The binder covers a surface of a bacterial ACT domain-containing protein made up of an exposed strand edge, the helix beside it, and the neighboring sheet face and loops.

Target sequence: MDTIRKVEYFSIVVPDRPGQTFKVLQTLVSAGINLIACNGFPRGRRAQIDVVPDDARRFNSAVKKAGLAFEPKKSGFLIQGEDRPGALAGHLDKLATADINVTAIEALTPGGGRWAAILWVKSADVQRAGRALRAKAK

Starting binder: SKKRMFLISVESKDPKKAEKAKELLRKAGFEVGIPQLLTSEDLAEIVRILDQFPELSFSIRQDPNS

This is the structural model for those sequences.
Amino acid sequence: MDTIRKVEYFSIVVPDRPGQTFKVLQTLVSAGINLIACNGFPRGRRAQIDVVPDDARRFNSAVKKAGLAFEPKKSGFLIQGEDRPGALAGHLDKLATADINVTAIEALTPGGGRWAAILWVKSADVQRAGRALRAKAK
Amino acid sequence: SKKRMFLISVESKDPKKAEKAKELLRKAGFEVGIPQLLTSEDLAEIVRILDQFPELSFSIRQDPNS
């Protein structure tokens, strides 16, 4: 049985200079924020940092206190289970049956015969997507 | 801080830059492309090292089972 967890990711843009990305990460770590993921990539003369916190409420509180200007969140679902034929396709079929568009798919490779992915959806679809993904076949 | 399993990746349009970044990470005890147990403080240190390279892309992702 696959586990399904709602995740949120947040983006911030900083100057692409030494120490700028580190300062953001150090602030989050000092506030006790655990990250599931952190991505950095160039964007013109700036760098974009995407983070996925394990606790979005604690993240939002810490970011507010620190005055960090993260963009509005995007929502998705982290799905994980045993690696098997059709693991991802089954979840995509549930969303398609509910008429929910997946805006992006992020495949993860946890190893050990395990499978994981993040399916991103529009904010308006989050509640319906969560129900569709957790619905049992009857 | 608690250790959790992470995978690090590093990319650049300049392959020499990517290889230099990976070398500095390895000297600091971090390996790209192999899952390893890291603390939140380790993530900040990895970013400190990578932040010295402009126009570098990186990803640090937790194994969702850890």
């Amino acid at each position: 049985m696959d586990t399904i967890r709602k995740v949120e990711y947040f983006s911030i843009v900083v100057p692409d200079r030494p120490g700028q990305t580190f300062k953001v990460l150090q602030t989050l770590v000092s506030a006790g924020i655990n990250l599931i993921a952190c991505n950095g990539f160039p964007r013109g003369r700036r760098a974009q940092i995407d983070v996925v916190p394990d606790d979005a409420r604690r993240f939002n509180s810490a970011v507010k206190k620190a005055g960090l200007a993260f963009e509005p969140k995007k929502s998705g679902f982290l799905i994980q289970g045993e690696d098997r034929p059709g693991a991802l396709a089954g979840h995509l079929d549930k969303l398609a049956t509910a008429d929910i568009n997946v805006t992006a798919i992020e495949a993860l490779t946890p190893g050990g015969g395990r499978w994981a992915a993040i399916l991103w959806v529009k904010s308006a679809d989050v509640q319906r997507a969560g129900r569709a993904l957790r619905a049992k076949a009857k | 801080s608690k250790k959790r399993m992470f995978l690090i990746s590093v990319e650049s349009k300049d392959p020499k830059k990517a290889e230099k970044a990976k070398e500095l990470l390895r000297k600091a005890g971090f390996e790209v492309g192999i899952p390893q147990l890291l603390t939140s403080e380790d993530l900040a240190e990895i970013v400190r090292i990578l932040d010295q390279f402009p126009e570098l892309s990186f990803s640090i992702r937790q194994d969702p089972n850890s």

Nothing here is measured; all structures and outcomes are computed predictions.

The binder's third strand pairs with the target's strand edge, with binder F58, I60 and Q62 making backbone hydrogen bonds to target G40, C38 and I36. The binder's second helix lies against target T21, F22, L25 and V29. Each variant changes the template, meaning the best binder so far, and is judged against it.

## Variant 1: positions 60 and 65

I to F at position 60, together with N to W at position 65, is flagged as having no predicted effect on affinity. Binder F60 keeps the backbone bond to target C38 and adds packing there. Binder W65 trades a hydrogen bond to target Q80 for contact with Q80, G81, P110 and R114. Other contacts disappear, including binder V47 against target L25, so gains and losses may cancel. Neither change is kept.

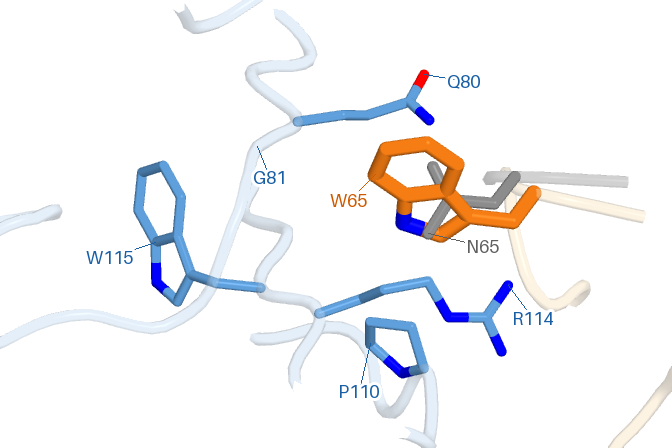
N to W at position 65, with the old side chain gray, the new one orange, and target Q80, G81, P110, R114 and W115 blue. Each close-up shows one of several predicted models, with close polar atoms joined by dashes; only those that persist from model to model count as bonds in the text.

## Variant 2: position 58

Once F to D at position 58 is introduced, the predicted interaction weakens sharply. Binder F58 rests against target T21, C38, N39 and G40, bridging helix and strand. With aspartate, the binder cannot be placed reliably. Losing the ring and putting a charge into a sheltered spot probably both cost it. F58 stays.

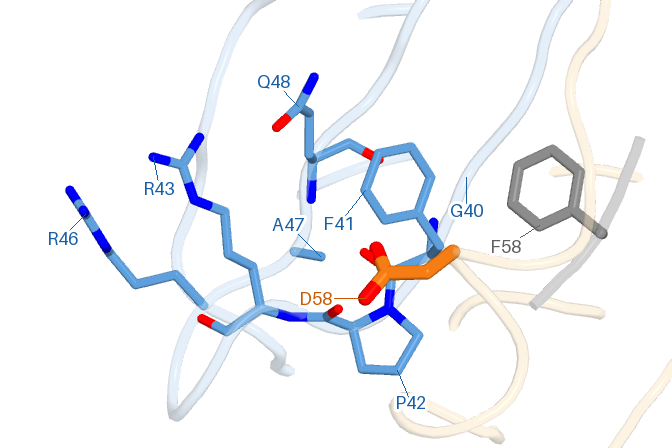
F to D at position 58, laid onto the template's pose, near target G40, F41 and P42.

## Variant 3: position 54

Predicted binding with P to A at position 54 worsens. Both residues sit in a binder loop and only graze target D16, so the contacts do not explain the loss. The template keeps its proline.

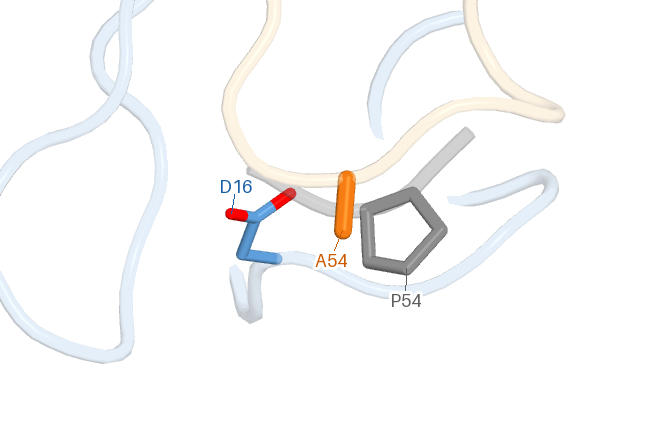
P to A at position 54, beside target D16.

## Variant 4: position 60

For I to Y at position 60, the computed verdict is an impaired binder. Tyrosine keeps the backbone bond to target C38 and leans against that residue, while binder F6 gains contact with target I36. However, hydrogen bonds from binder R4 to target L35 and from binder S59 to target N39 are lost. Phenylalanine is tolerated in variant 1, albeit alongside another change, so the polar hydroxyl may be what fits poorly. I60 stays.

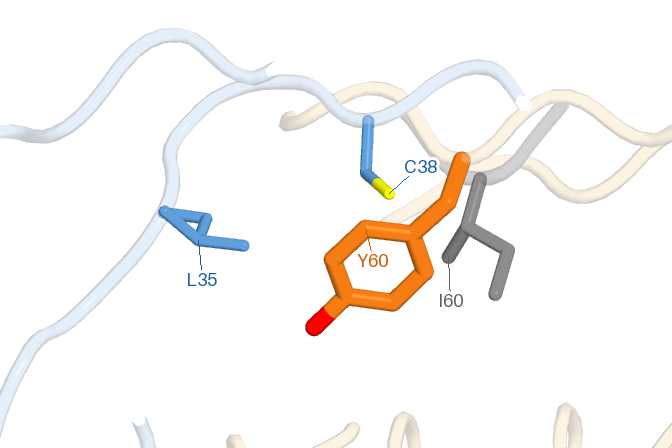
I to Y at position 60, with target L35 and C38.

## Variant 5: position 60

The I to E substitution at position 60 greatly reduces predicted affinity. Isoleucine sits in the middle of the paired strand, opposite target C38, whereas the glutamate variant has no dependable placement. A likely reason is that a carboxylate here must shed water without finding a compensating partner. The change is dropped.

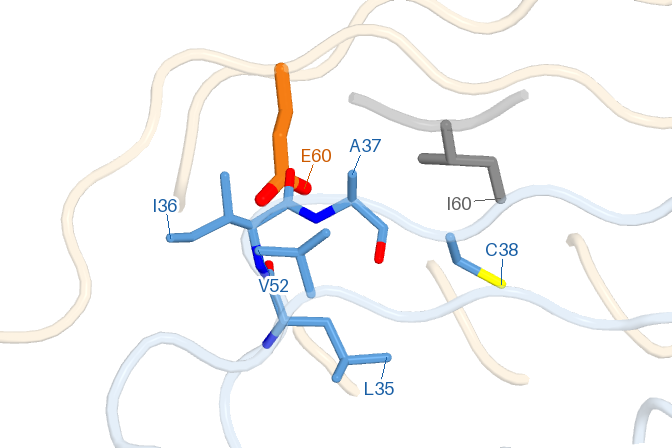
I to E at position 60, laid onto the template's pose, near target L35, I36, A37, C38 and V52.

## Variant 6: position 54

Given P to N at position 54, the binder is expected to bind about as before. Asparagine, like proline, only brushes target D16. Elsewhere, binder R61 gains a hydrogen bond to target N39, while binder E55 comes close to the similarly charged target D16. These effects may offset each other, and the template stands.

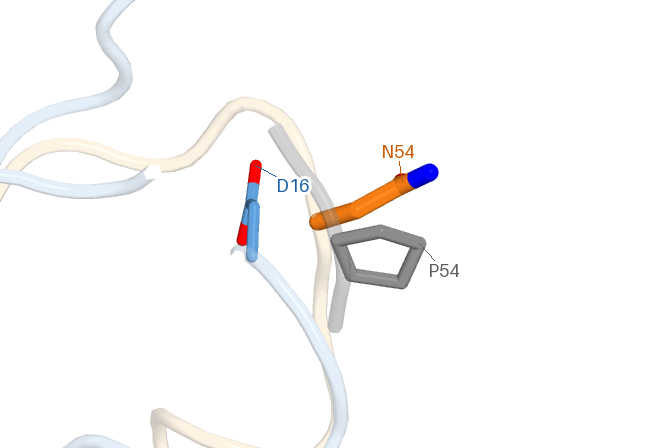
P to N at position 54, beside target D16.

## Variant 7: position 47

V to I at position 47 is flagged as making little predicted difference to affinity. Binder V47 nestles against target T21, F22 and L25, but I47 meets target L88, A89, L92 and I105 because the binder is modelled in a different pose. The tie therefore says little about whether the original site has room for an extra carbon. V47 stays.

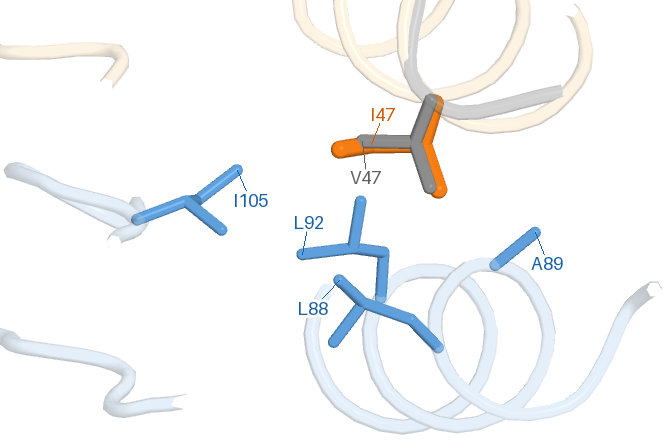
V to I at position 47, with the old binder laid onto the new pose, near target L88, A89, L92 and I105.

## Variant 8: position 4

Once R to D at position 4 is introduced, the modelled interaction becomes far weaker. R4, on the binder's first strand, lies against target N34 and donates a hydrogen bond to the backbone of target L35. The variant yields no trustworthy arrangement of the complex. Aspartate is short, oppositely charged and unable to donate that bond, any of which could matter. R4 stays.

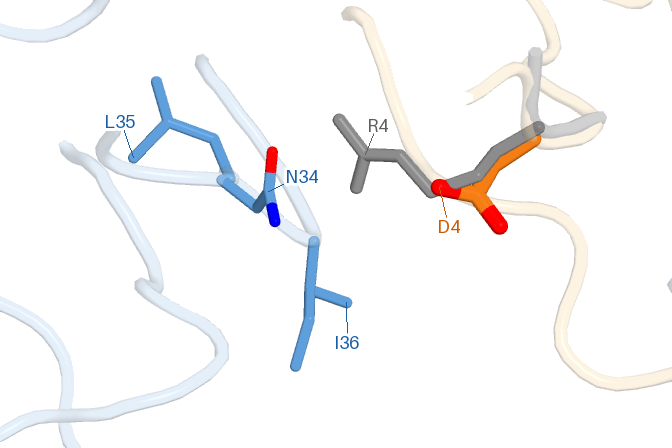
R to D at position 4, laid onto the template's pose, near target N34, L35 and I36.

## Variant 9: position 56

Predicted binding with L to Y at position 56 holds. In the template, this binder loop residue skims target G40, F41 and P42. The variant adopts another pose, in which tyrosine lightly meets target T109, so the two side chains are not compared in the same surroundings. The change is not kept.

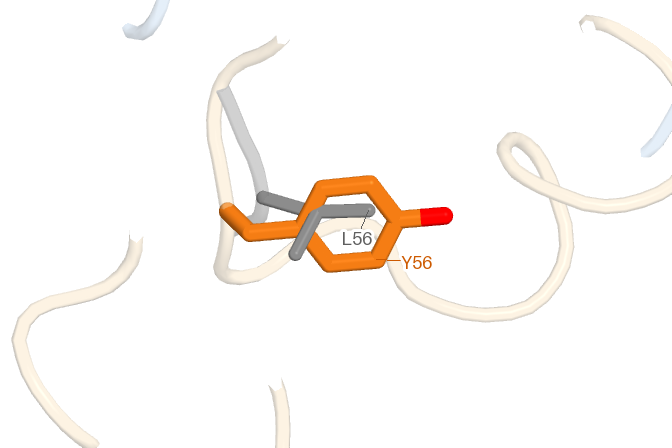
L to Y at position 56, with the old binder laid onto the new pose and no target residue close enough to draw.

## Variant 10: position 55

For E to G at position 55, the computed verdict is an improved binder. Binder E55 makes a backbone hydrogen bond to target D16, while G55 here has only glancing contact with target P42. Added contact thus does not explain the gain. Removing a negative charge near target D16 may, given the close approach seen in variant 6. G55 enters the template.

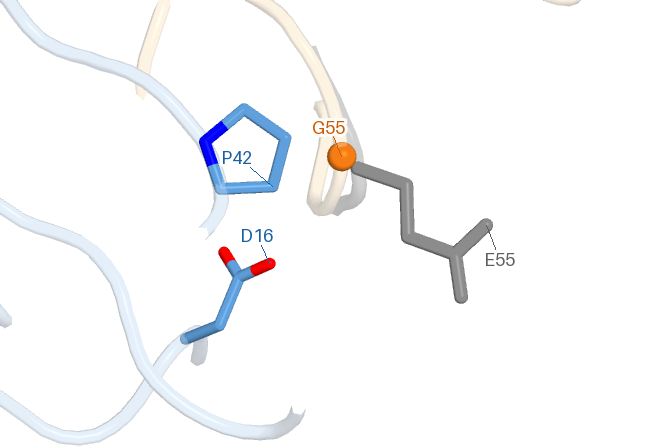
E to G at position 55, with target D16 and P42.

## Variant 11: position 40

The S to Q substitution at position 40 enhances predicted affinity. On the binder's second helix, serine touches target V29 and hydrogen-bonds to target N34. Glutamine lies along target V29, N34 and L35, and bonds to the L35 backbone instead. Its greater length probably supplies more packing while bringing its amide to a well-anchored partner. Q40 is carried forward.

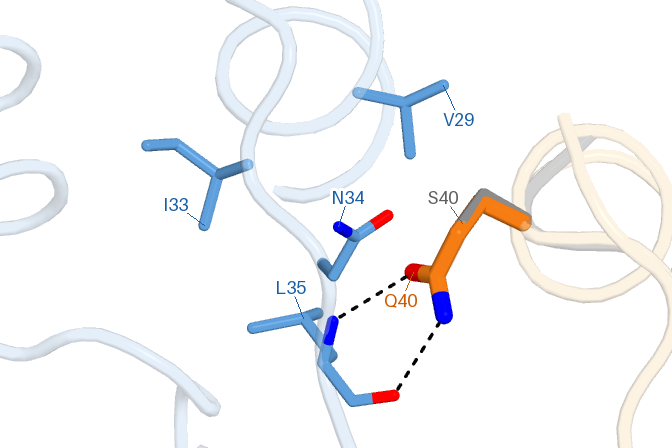
S to Q at position 40, with target V29, I33, N34 and L35.

## Variant 12: positions 61 and 63

Given R to I at position 61 and D to V at position 63, the binder is expected to bind better. In the current template, binder R61 contacts target A37 and forms a salt bridge with target E106. Isoleucine gives up that bridge and settles among target A37, L108, A116 and I118. Binder position 63 moves from target P110 to R114, W115 and A116.

Binder M5 and L7 also gain contacts, while binder D51 and P64 lose some. Branched hydrophobic side chains plausibly suit this largely nonpolar sheet face better than charged ones, but neither change can be credited alone. Both join the template.

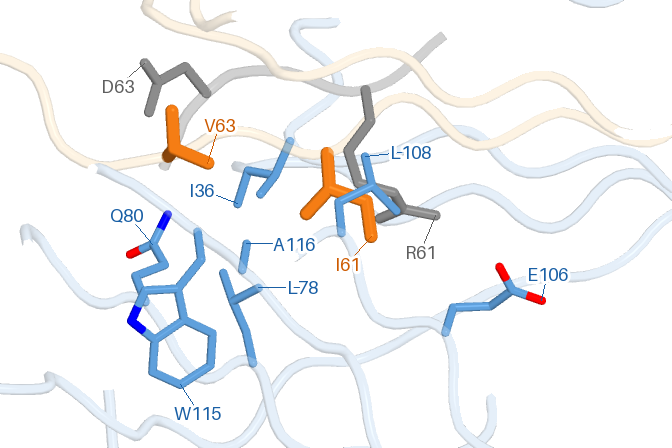
R to I at position 61 and D to V at position 63, near target E106, L108, W115 and A116.

## Variant 13: positions 33 and 64

G to F at position 33, with P to H at position 64, is flagged as roughly neutral for predicted affinity. Binder F33 turns a marginal contact with target P110 into real packing. Binder H64 stays against target Q80 and E82, as proline does, and adds hydrogen bonds to both and to target T3. Binder P35, V63 and S66 lose contacts, and exposed hydrogen bonds may gain little over bonds to water. Neither change is kept.

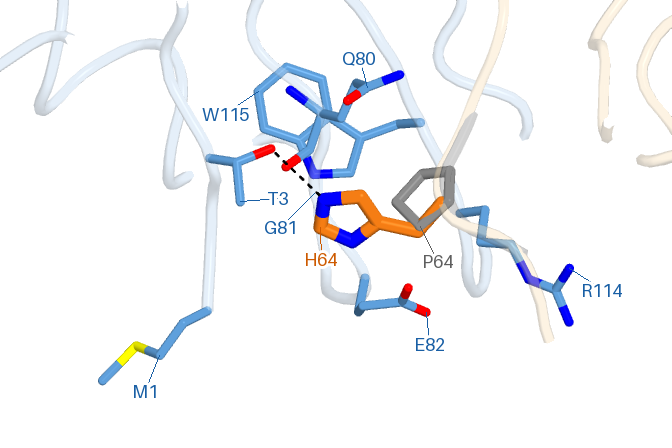
P to H at position 64, near target T3, Q80, E82 and R114.

## Variant 14: position 54

Once P to M at position 54 is introduced, the predicted interaction persists essentially unaltered. Proline now rests against target D16, and methionine does the same, though binder S66 loses its hydrogen bond to target R114. With asparagine also tolerated earlier, the proline ring seems dispensable, and the alanine result remains unexplained. P54 stays.

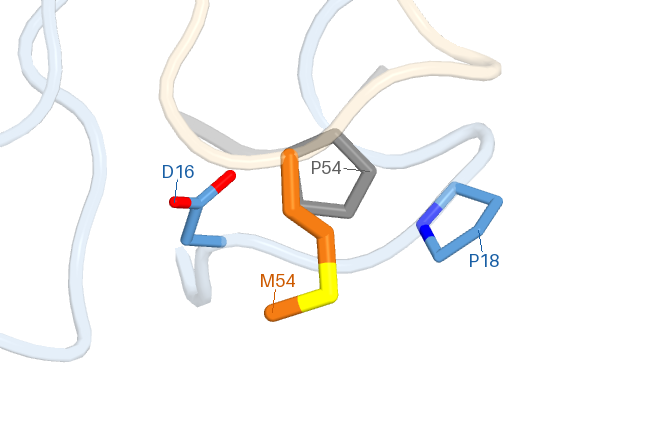
P to M at position 54, with target D16 and P18.

## Variant 15: position 8

Modelled binding with I to W at position 8 worsens. Both residues, on the binder's first strand, hardly reach target L108. Yet binder M5, I61 and V63 lose contact with target R114, A37 and W115, respectively. The bulky ring may disturb the binder's own packing and shift its sheet. I8 stays.

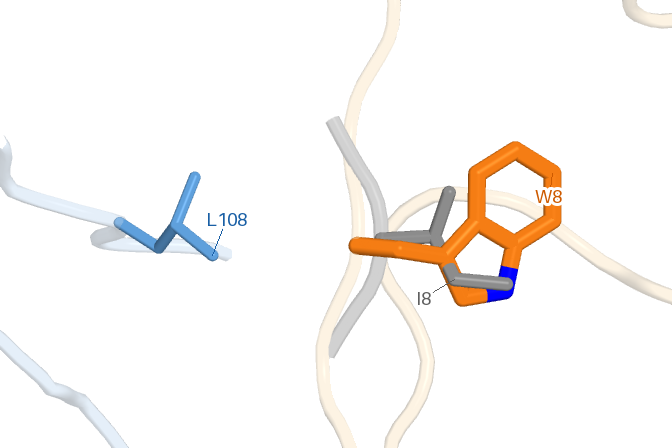
I to W at position 8, with target L108.

## Variant 16: position 55

For G to K at position 55, the computed verdict is an equivalent binder. In the current template, binder G55 makes a backbone hydrogen bond to target D16, and lysine preserves it, with minor contact shifts at binder D51 and S66. This suggests that variant 10 benefits from losing the acid more than from glycine's flexibility. G55 stays.

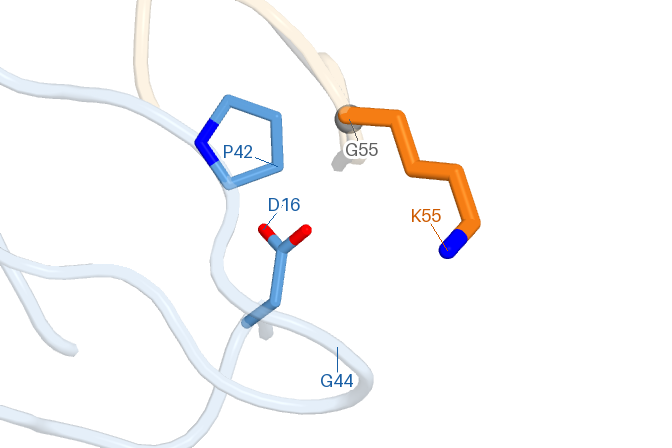
G to K at position 55, with target D16, P42 and G44.

## Variant 17: positions 44 and 60

The paired substitutions A to V at position 44 and I to D at position 60 reduce predicted affinity. Binder A44 scarcely reaches the target helix, whereas V44 presses against its F22, L25, Q26 and V29. Binder D60 keeps the backbone pairing with target C38 and adds a hydrogen bond and packing there, but binder M5, L7 and P35 lose contacts. Variant 5 makes the acid the likelier cause, although the two changes are not separated. Both are dropped.

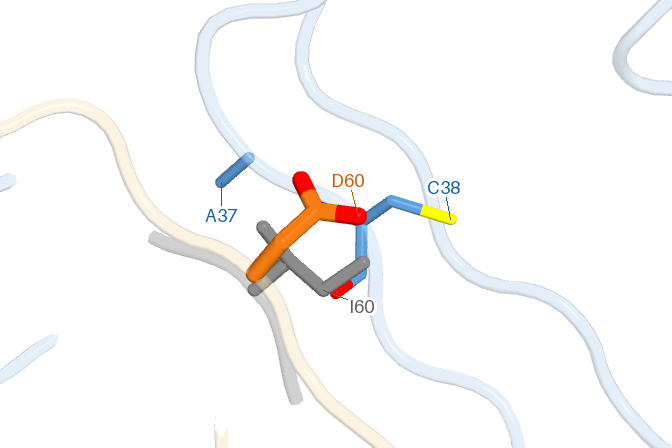
I to D at position 60, with target A37 and C38.

## The best design and what the target favors

The best design is variant 12: SKKRMFLISVESKDPKKAEKAKELLRKAGFEVGIPQLLTQEDLAEIVRILDQFPGLSFSIIQVPNS

It carries S to Q at position 40, E to G at position 55, R to I at position 61 and D to V at position 63. It is predicted to bind far better than the start, and its interface is modelled with confidence.

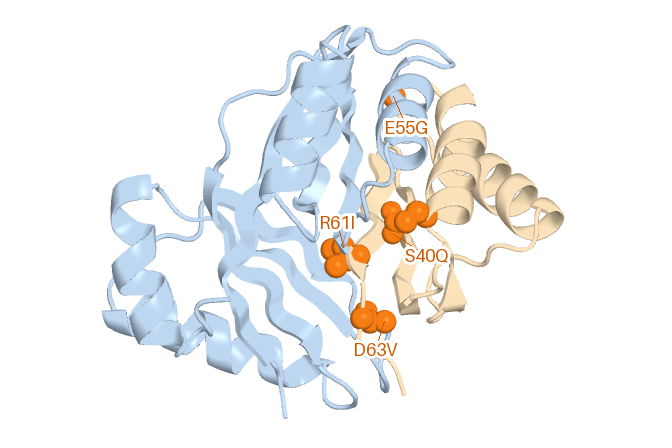
The final complex, with the target pale blue, the binder pale orange, and side chains that differ from the start as orange spheres.

The predictions favor a binder strand that pairs with target I36, C38 and G40, with phenylalanine at position 58 and a nonpolar residue such as isoleucine at 60. Branched hydrophobic residues at 61 and 63, taken together, suit the target's sheet face around L108, W115 and A116.

Near target N34 and L35, they favor long polar side chains: glutamine at binder position 40 and arginine at 4, which in the final model forms a salt bridge with target D54. Along the target helix, binder V47 supplies nonpolar packing and binder D51 bonds to the backbone from G19 to F22, although no variant tests D51.

The predictions argue against acidic residues at binder positions 4, 55, 58 and 60, and against tyrosine at 60, tryptophan at 8 and alanine at 54. Larger residues at loop positions 33, 64 and 65 add contacts but bring no predicted gain in the combinations tried.